# Binder interface replacements against dihydroneopterin aldolase

The target is dihydroneopterin aldolase from Alphaproteobacteria.

Target sequence: MADTQTISLSDIPVRLALGVPEAERARLQDVLVSLSLTVEAPPSPTRDDLAQTIDYDAIIHFLHDGLPAEGPIQLIETVADRIAAFVLSLSARIEAVEVRVKKPSVLAAPAMVSVSLTRHADPARRRQGLSIAEGGR

Starting binder sequence: SYREWLEKYPGVPQDELSKLLNSEESAEEILKVLKELAKEEEEKAKKGDEEAKRRYRWYKDNAYYVEWRIKKAREAKAQ

In silico complex, binder last:
Amino acid sequence: MADTQTISLSDIPVRLALGVPEAERARLQDVLVSLSLTVEAPPSPTRDDLAQTIDYDAIIHFLHDGLPAEGPIQLIETVADRIAAFVLSLSARIEAVEVRVKKPSVLAAPAMVSVSLTRHADPARRRQGLSIAEGGR
Amino acid sequence: SYREWLEKYPGVPQDELSKLLNSEESAEEILKVLKELAKEEEEKAKKGDEEAKRRYRWYKDNAYYVEWRIKKAREAKAQ
Repeated sequence: MADTQTISLSDIPVRLALGVPEAERARLQDVLVSLSLTVEAPPSPTRDDLAQTIDYDAIIHFLHDGLPAEGPIQLIETVADRIAAFVLSLSARIEAVEVRVKKPSVLAAPAMVSVSLTRHADPARRRQGLSIAEGGR
Repeated sequence: SYREWLEKYPGVPQDELSKLLNSEESAEEILKVLKELAKEEEEKAKKGDEEAKRRYRWYKDNAYYVEWRIKKAREAKAQ
């Protein structure tokens, strides 16, 4: 089993049209997104090389622009699943992602509603990514 | 062709896909193909094809990534 590293992004504010009641979805809400990525560690010794890292800017941009642009979402679980899917698309080096999404409950304020989702890389997709990295033949 | 390659590797991870983004022209063509493939897979998924649901999401996420890369590259030129 190869060495792994965990990369965490915590409490990223994201503005979403989210909720089951239409009134809740009619306005943007500030939700908090946290991510923990399990990634295959680079070989030792580590080089200070951007090609060896995960593109965090892609994640941030997706959360702030891409995800909200998909339109209103009813379930917080759907938000977590979409984020996990996007993160797993970044690199075959990502073995798994844990996504935590937390939002205020309109009906039960000041209570917060949260979901935590762990998704593992799709084995078929990972095999494709590894094949491409090895020369894609 | 880009279409044939993207059909062969629908789940291509973004770090590998980025290696094909050699110019604004290649990126725009790849983006167009990804959007076309995502739409085609979405139609199959509506008919209950579970594998098409997976390919749809993969193409859609990769299309978003390529679009972002185009915007990022344009911003870098403007500086």

All structures, and all verdicts on whether binding strengthens, weakens or holds, are computed rather than measured.

## The loop, helix 2 and helix 4

The first candidate changes binder proline 13 to serine and aspartate 61 to glutamine, and the calculation strongly disfavors it against the starting baseline. Originally, loop residue Pro13 rests on target Ser91 and Gly129, while Asp61 in helix 4 pairs with target Arg82 and touches Phe86. The candidate has no reliable docked arrangement, and neither replacement can be singled out.

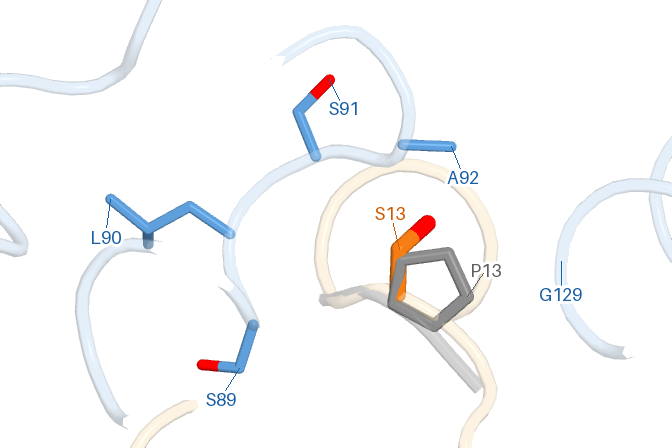
Proline 13 to serine near target Ser91 and Gly129, with the old side chain gray, the new one orange and target residues blue. The close-ups each come from a single predicted structure, whose polar contacts are dashed; the discussion ignores those that don't recur across predictions.

Changing glutamine 14 to valine in helix 2 is disfavored. Gln14 lies against target Phe86, Ser89 and Leu90, forming backbone hydrogen bonds with the latter two. Valine keeps only the Ser89 bond and Leu90 packing, suggesting that it is too short to span this patch.

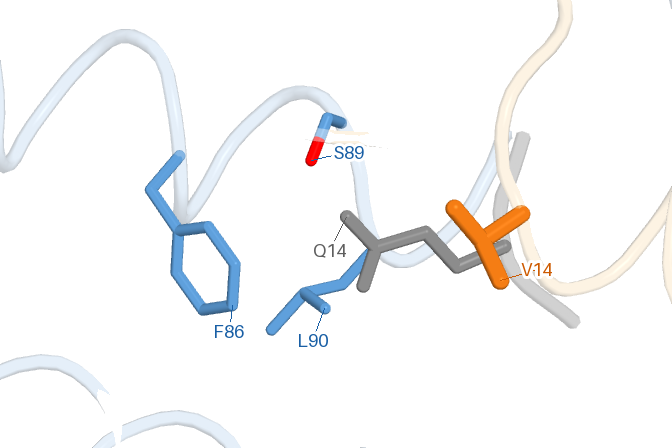
Glutamine 14 to valine beside target Phe86, Ser89 and Leu90.

In helix 4, aspartate 61 to tryptophan with tryptophan 68 to tyrosine is disfavored. Trp61 exchanges the salt bridge to target Arg82 for packing against Phe62 and Glu70. Tyr68 keeps target Asp57, Ala58 and His61, loses Asp55 and hydrogen-bonds to the Ala58 backbone. Either replacement could carry the cost.

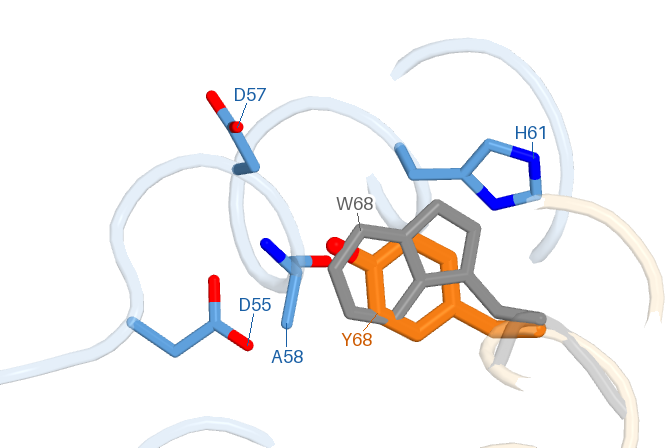
Tryptophan 68 to tyrosine beside target Asp55, Asp57, Ala58 and His61.

The calculation strongly disfavors proline 10 to valine with lysine 71 to methionine. Pro10 in the loop and Lys71 in helix 4 only graze target Gln128 and Asp65, respectively, yet the candidate cannot be placed with confidence. Such faint contacts do not explain the result.

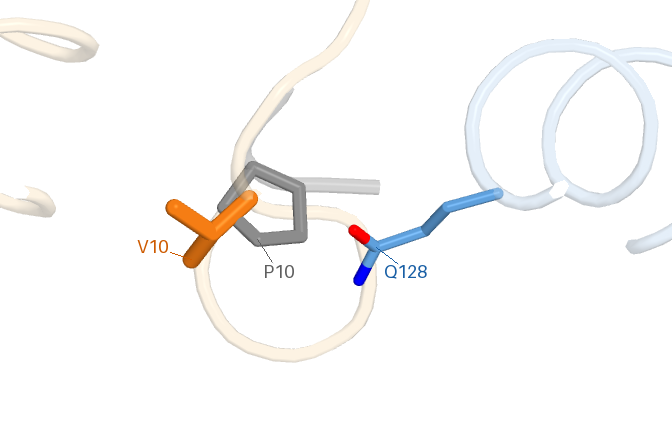
Proline 10 to valine near target Gln128.

Glutamate 16 to arginine, in helix 2, is disfavored. Both side chains lie against target Ile132 and Ala133, although binder Tyr64 loses a hydrogen bond to target His61 elsewhere. The charge reversal may matter, but the local contacts offer no explanation.

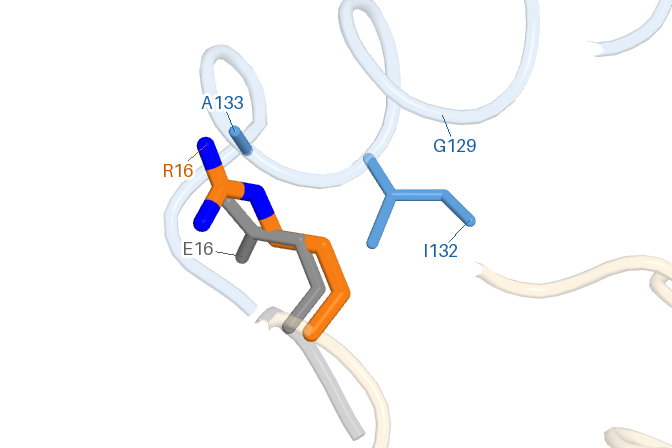
Glutamate 16 to arginine beside target Ile132 and Ala133.

Combining proline 10 to histidine with glycine 11 to leucine is heavily disfavored. In the baseline, Pro10 brushes target Gln128 and the Gly11 backbone hydrogen-bonds to target Arg125 and Gln128. The candidate yields no dependable complex, perhaps because the loop needs the distinctive backbone geometry of proline, glycine or both.

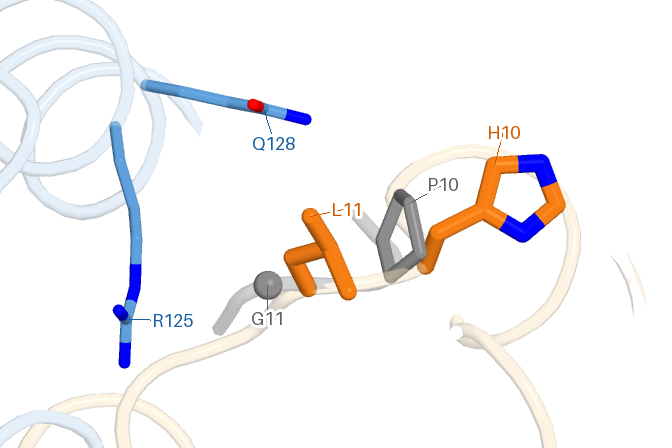
Proline 10 to histidine and glycine 11 to leucine near target Arg125 and Gln128.

Proline 13 to serine, now with asparagine 62 to threonine in helix 4, is disfavored. Ser13 retains target Ser91 but loses Gly129, and Thr62 gives up a marginal contact with target Ser89. Reduced loop packing may contribute, though its effect is not isolated.

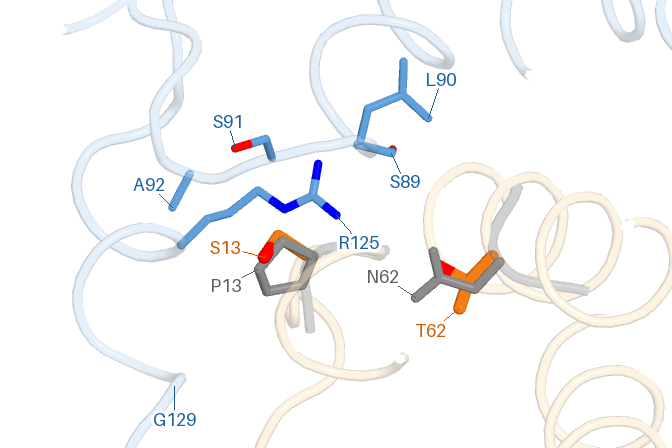
Proline 13 to serine and asparagine 62 to threonine near target Ser89, Ser91 and Gly129.

Aspartate 15 to glutamate with asparagine 62 to aspartate is strongly disfavored. Asp15 in helix 2 hydrogen-bonds to target Ser91 and, backbone to backbone, to Leu90, whereas Asn62 scarcely reaches target Ser89. No trustworthy binding mode emerges, and either the longer acid or the added charge could be responsible.

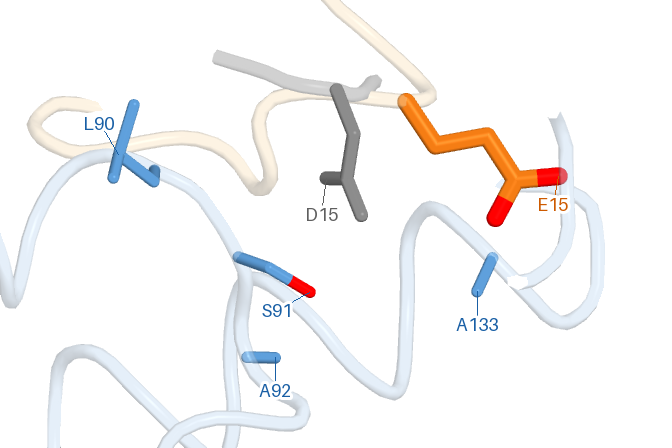
Aspartate 15 to glutamate, overlaid on the earlier design's pose, near target Leu90 and Ser91.

## Helix 4 and the contacts around target Ser91

The calculation favors glutamate 51 to lysine with aspartate 61 to asparagine, and both enter the baseline. Binder position 51 has no lasting target contact before or after. Asn61 stays against target Phe86 without the Arg82 salt bridge, and binder Pro13 gains target Ala92. The bridge thus appears dispensable here. Both replacements make the binder less negative, which may help, but their contributions cannot be separated.

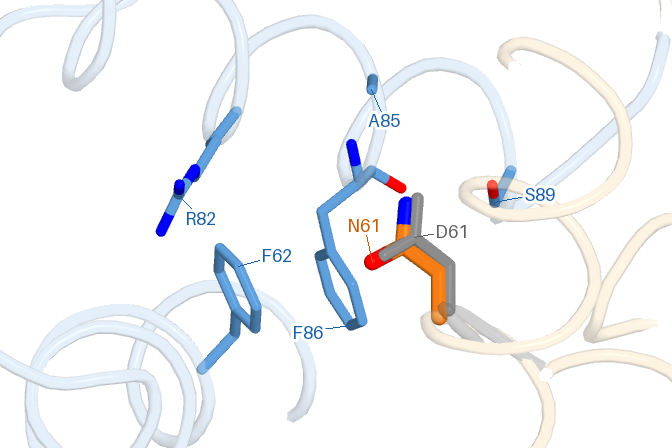
Aspartate 61 to asparagine beside target Arg82 and Phe86.

Against this new baseline, proline 13 to arginine with lysine 60 to arginine is strongly disfavored. Arg13 adds hydrogen bonds to the target backbone at Leu88, Ser91 and Arg125, and Arg60 adds a salt bridge to target Glu70, which lysine merely touched. However, Arg13 brings positive charge close to target Arg125, and binder Gln14 loses its backbone bond to target Leu90. These costs plausibly outweigh the new bonds.

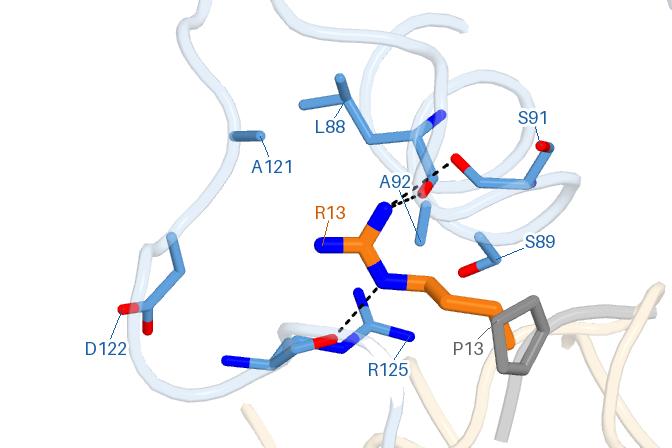
Proline 13 to arginine among target Leu88, Ser91 and Arg125.

Tyrosine 64 to phenylalanine, in helix 4, is essentially neutral in the calculation and is not retained. Removing the hydroxyl eliminates hydrogen bonds to target Asp65 and the His61 backbone. The ring still meets target Phe62, Gly66 and Phe86 and now leans on His61, suggesting that nonpolar packing matters more here than those bonds.

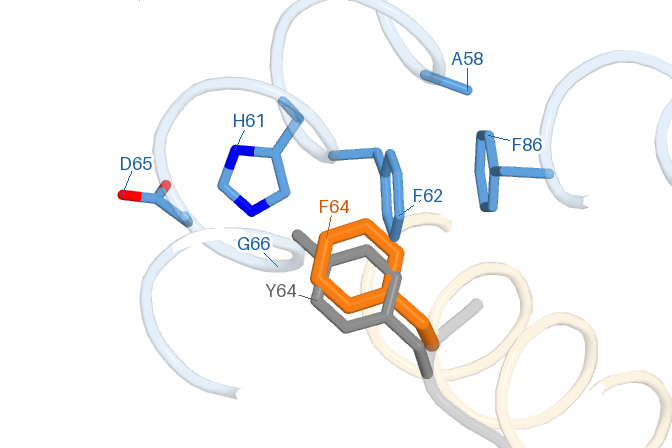
Tyrosine 64 to phenylalanine among target His61, Phe62, Asp65, Gly66 and Phe86.

Changing glutamine 14 to lysine and aspartate 15 to glutamate is heavily disfavored. Lys14 loses the backbone bond to target Leu90 and trades packing on Ser89 for another hydrogen bond to it. Glu15 reproduces the contacts of aspartate, while binder Arg54 loses its salt bridge to target Asp122. Disturbed backbone pairing is one possible cause, but Glu15 is not cleared.

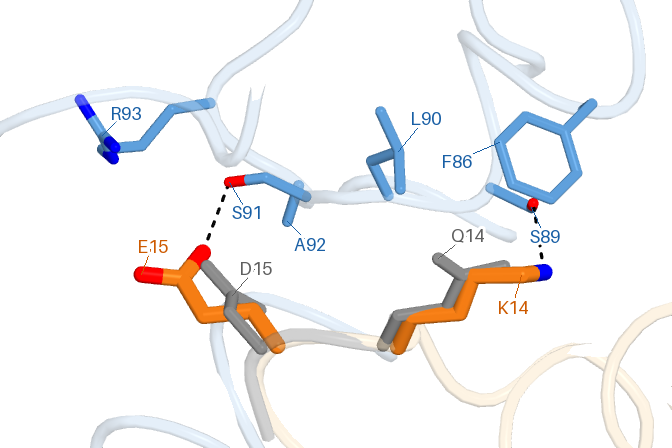
Glutamine 14 to lysine and aspartate 15 to glutamate near target Phe86, Ser89, Leu90 and Ser91.

Tryptophan 68 to tyrosine, this time alone, is favored and joins the baseline. Tyrosine preserves packing against target Asp57, Ala58 and His61 and adds hydrogen bonds to Asp55, Asp57 and the Ala58 backbone. A hydroxyl-bearing ring seems well suited to this acidic patch. This points to Trp61 as the liability in the earlier pairing, although the baseline has since changed.

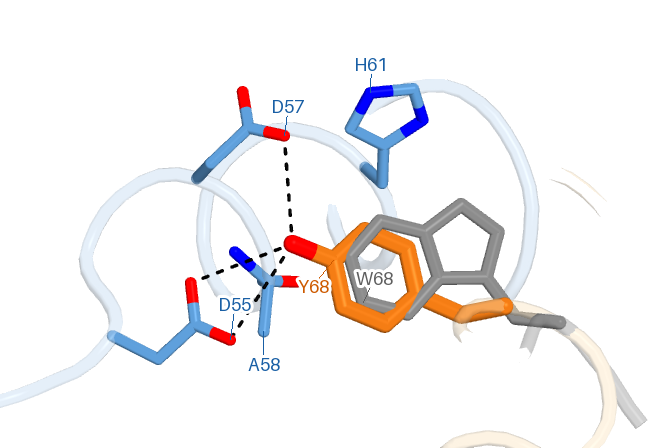
Tryptophan 68 to tyrosine with target Asp55, Asp57, Ala58 and His61.

The calculation strongly disfavors aspartate 15 to glutamate with tyrosine 68 to valine. Glu15 keeps the existing contacts and gains a salt bridge to target Arg93. Val68 touches only target His61 and loses all of tyrosine's hydrogen bonds. That loss is a likely cause, though every candidate containing Glu15 fares poorly.

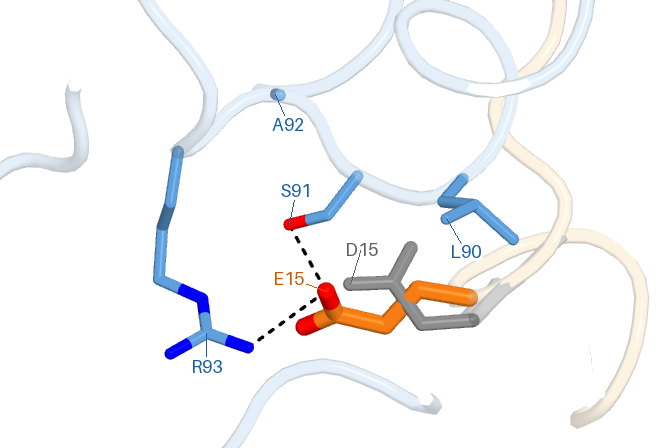
Aspartate 15 to glutamate beside target Leu90, Ser91 and Arg93.

## The loop and target Phe62, Phe86 and Arg125

Proline 13 to phenylalanine with tyrosine 64 to valine is favored, and both are carried forward. Phe13 keeps target Ser91 and Gly129 and extends to Ser89, Leu90, Ala92, Arg125 and Arg126. Val64 retains target Phe62, Gly66 and Phe86 but loses His61 and Asp65. Elsewhere, binder Lys71 gains a salt bridge to target Asp65, binder Lys72 loses one to target Asp57, and binder Tyr68 now hydrogen-bonds only to target Asp55. Broad, uncharged packing by Phe13 may drive the gain, but neither replacement is tested alone.

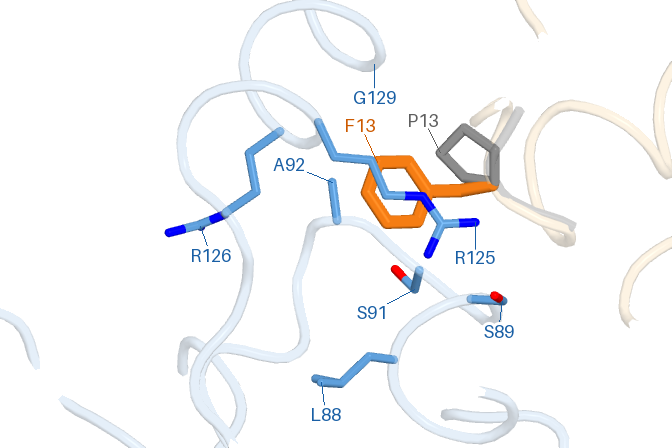
Proline 13 to phenylalanine among target Ser89, Ser91, Ala92, Arg125, Arg126 and Gly129.

Proline 10 to histidine with phenylalanine 13 to threonine is strongly disfavored. His10 loses proline's slight contact with target Gln128, and Thr13 reaches only target Ser89, Ser91 and Ala92. The binder shifts: its Gly11 loses the bond to target Arg125, and its Val12 and Glu16 leave target Ile132. Loss of the aromatic ring, of proline's rigidity or of both may unseat the loop.

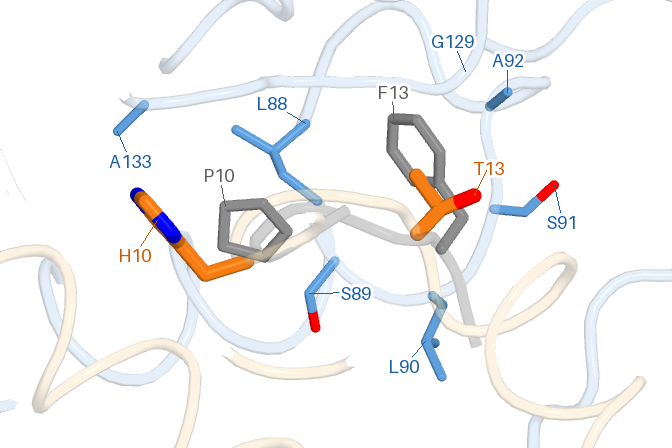
Proline 10 to histidine and phenylalanine 13 to threonine, with target Ser89, Ser91 and Ala92.

## The whole interface

The best design combines glutamate 51 to lysine, aspartate 61 to asparagine, tryptophan 68 to tyrosine, proline 13 to phenylalanine and tyrosine 64 to valine. The calculation strongly favors it over the start and predicts its interface with confidence.

Final binder sequence: SYREWLEKYPGVFQDELSKLLNSEESAEEILKVLKELAKEEEEKAKKGDEKAKRRYRWYKNNAVYVEYRIKKAREAKAQ

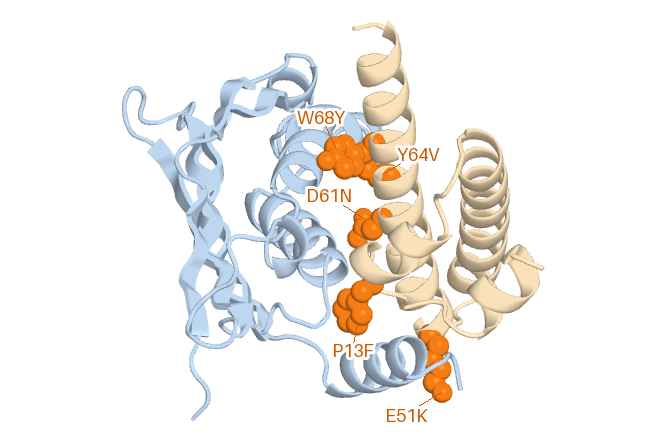
The final complex, with the target pale blue, the binder pale orange and side chains that differ from the start as orange spheres.

In the binder's loop and helix 2, the predictions favor a large, uncharged ring at position 13, spanning the target segments around Ser91 and Arg125. They also favor keeping binder Pro10, Gly11 and Glu16, along with Gln14 and Asp15, whose backbones pair with target Ser89 and Leu90. On helix 4, they favor a design with neutral Asn61 against target Phe86, nonpolar packing at position 64, where valine suffices, and tyrosine at 68 facing the target's aspartates.

The predictions disfavor valine at binder position 14 and arginine at 16. On the evidence of paired replacements only, they also argue against small polar or positive residues at 13, lysine at 14, glutamate at 15, tryptophan at 61 and valine at 68. Extra salt bridges do not appear to compensate for lost packing or backbone hydrogen bonds.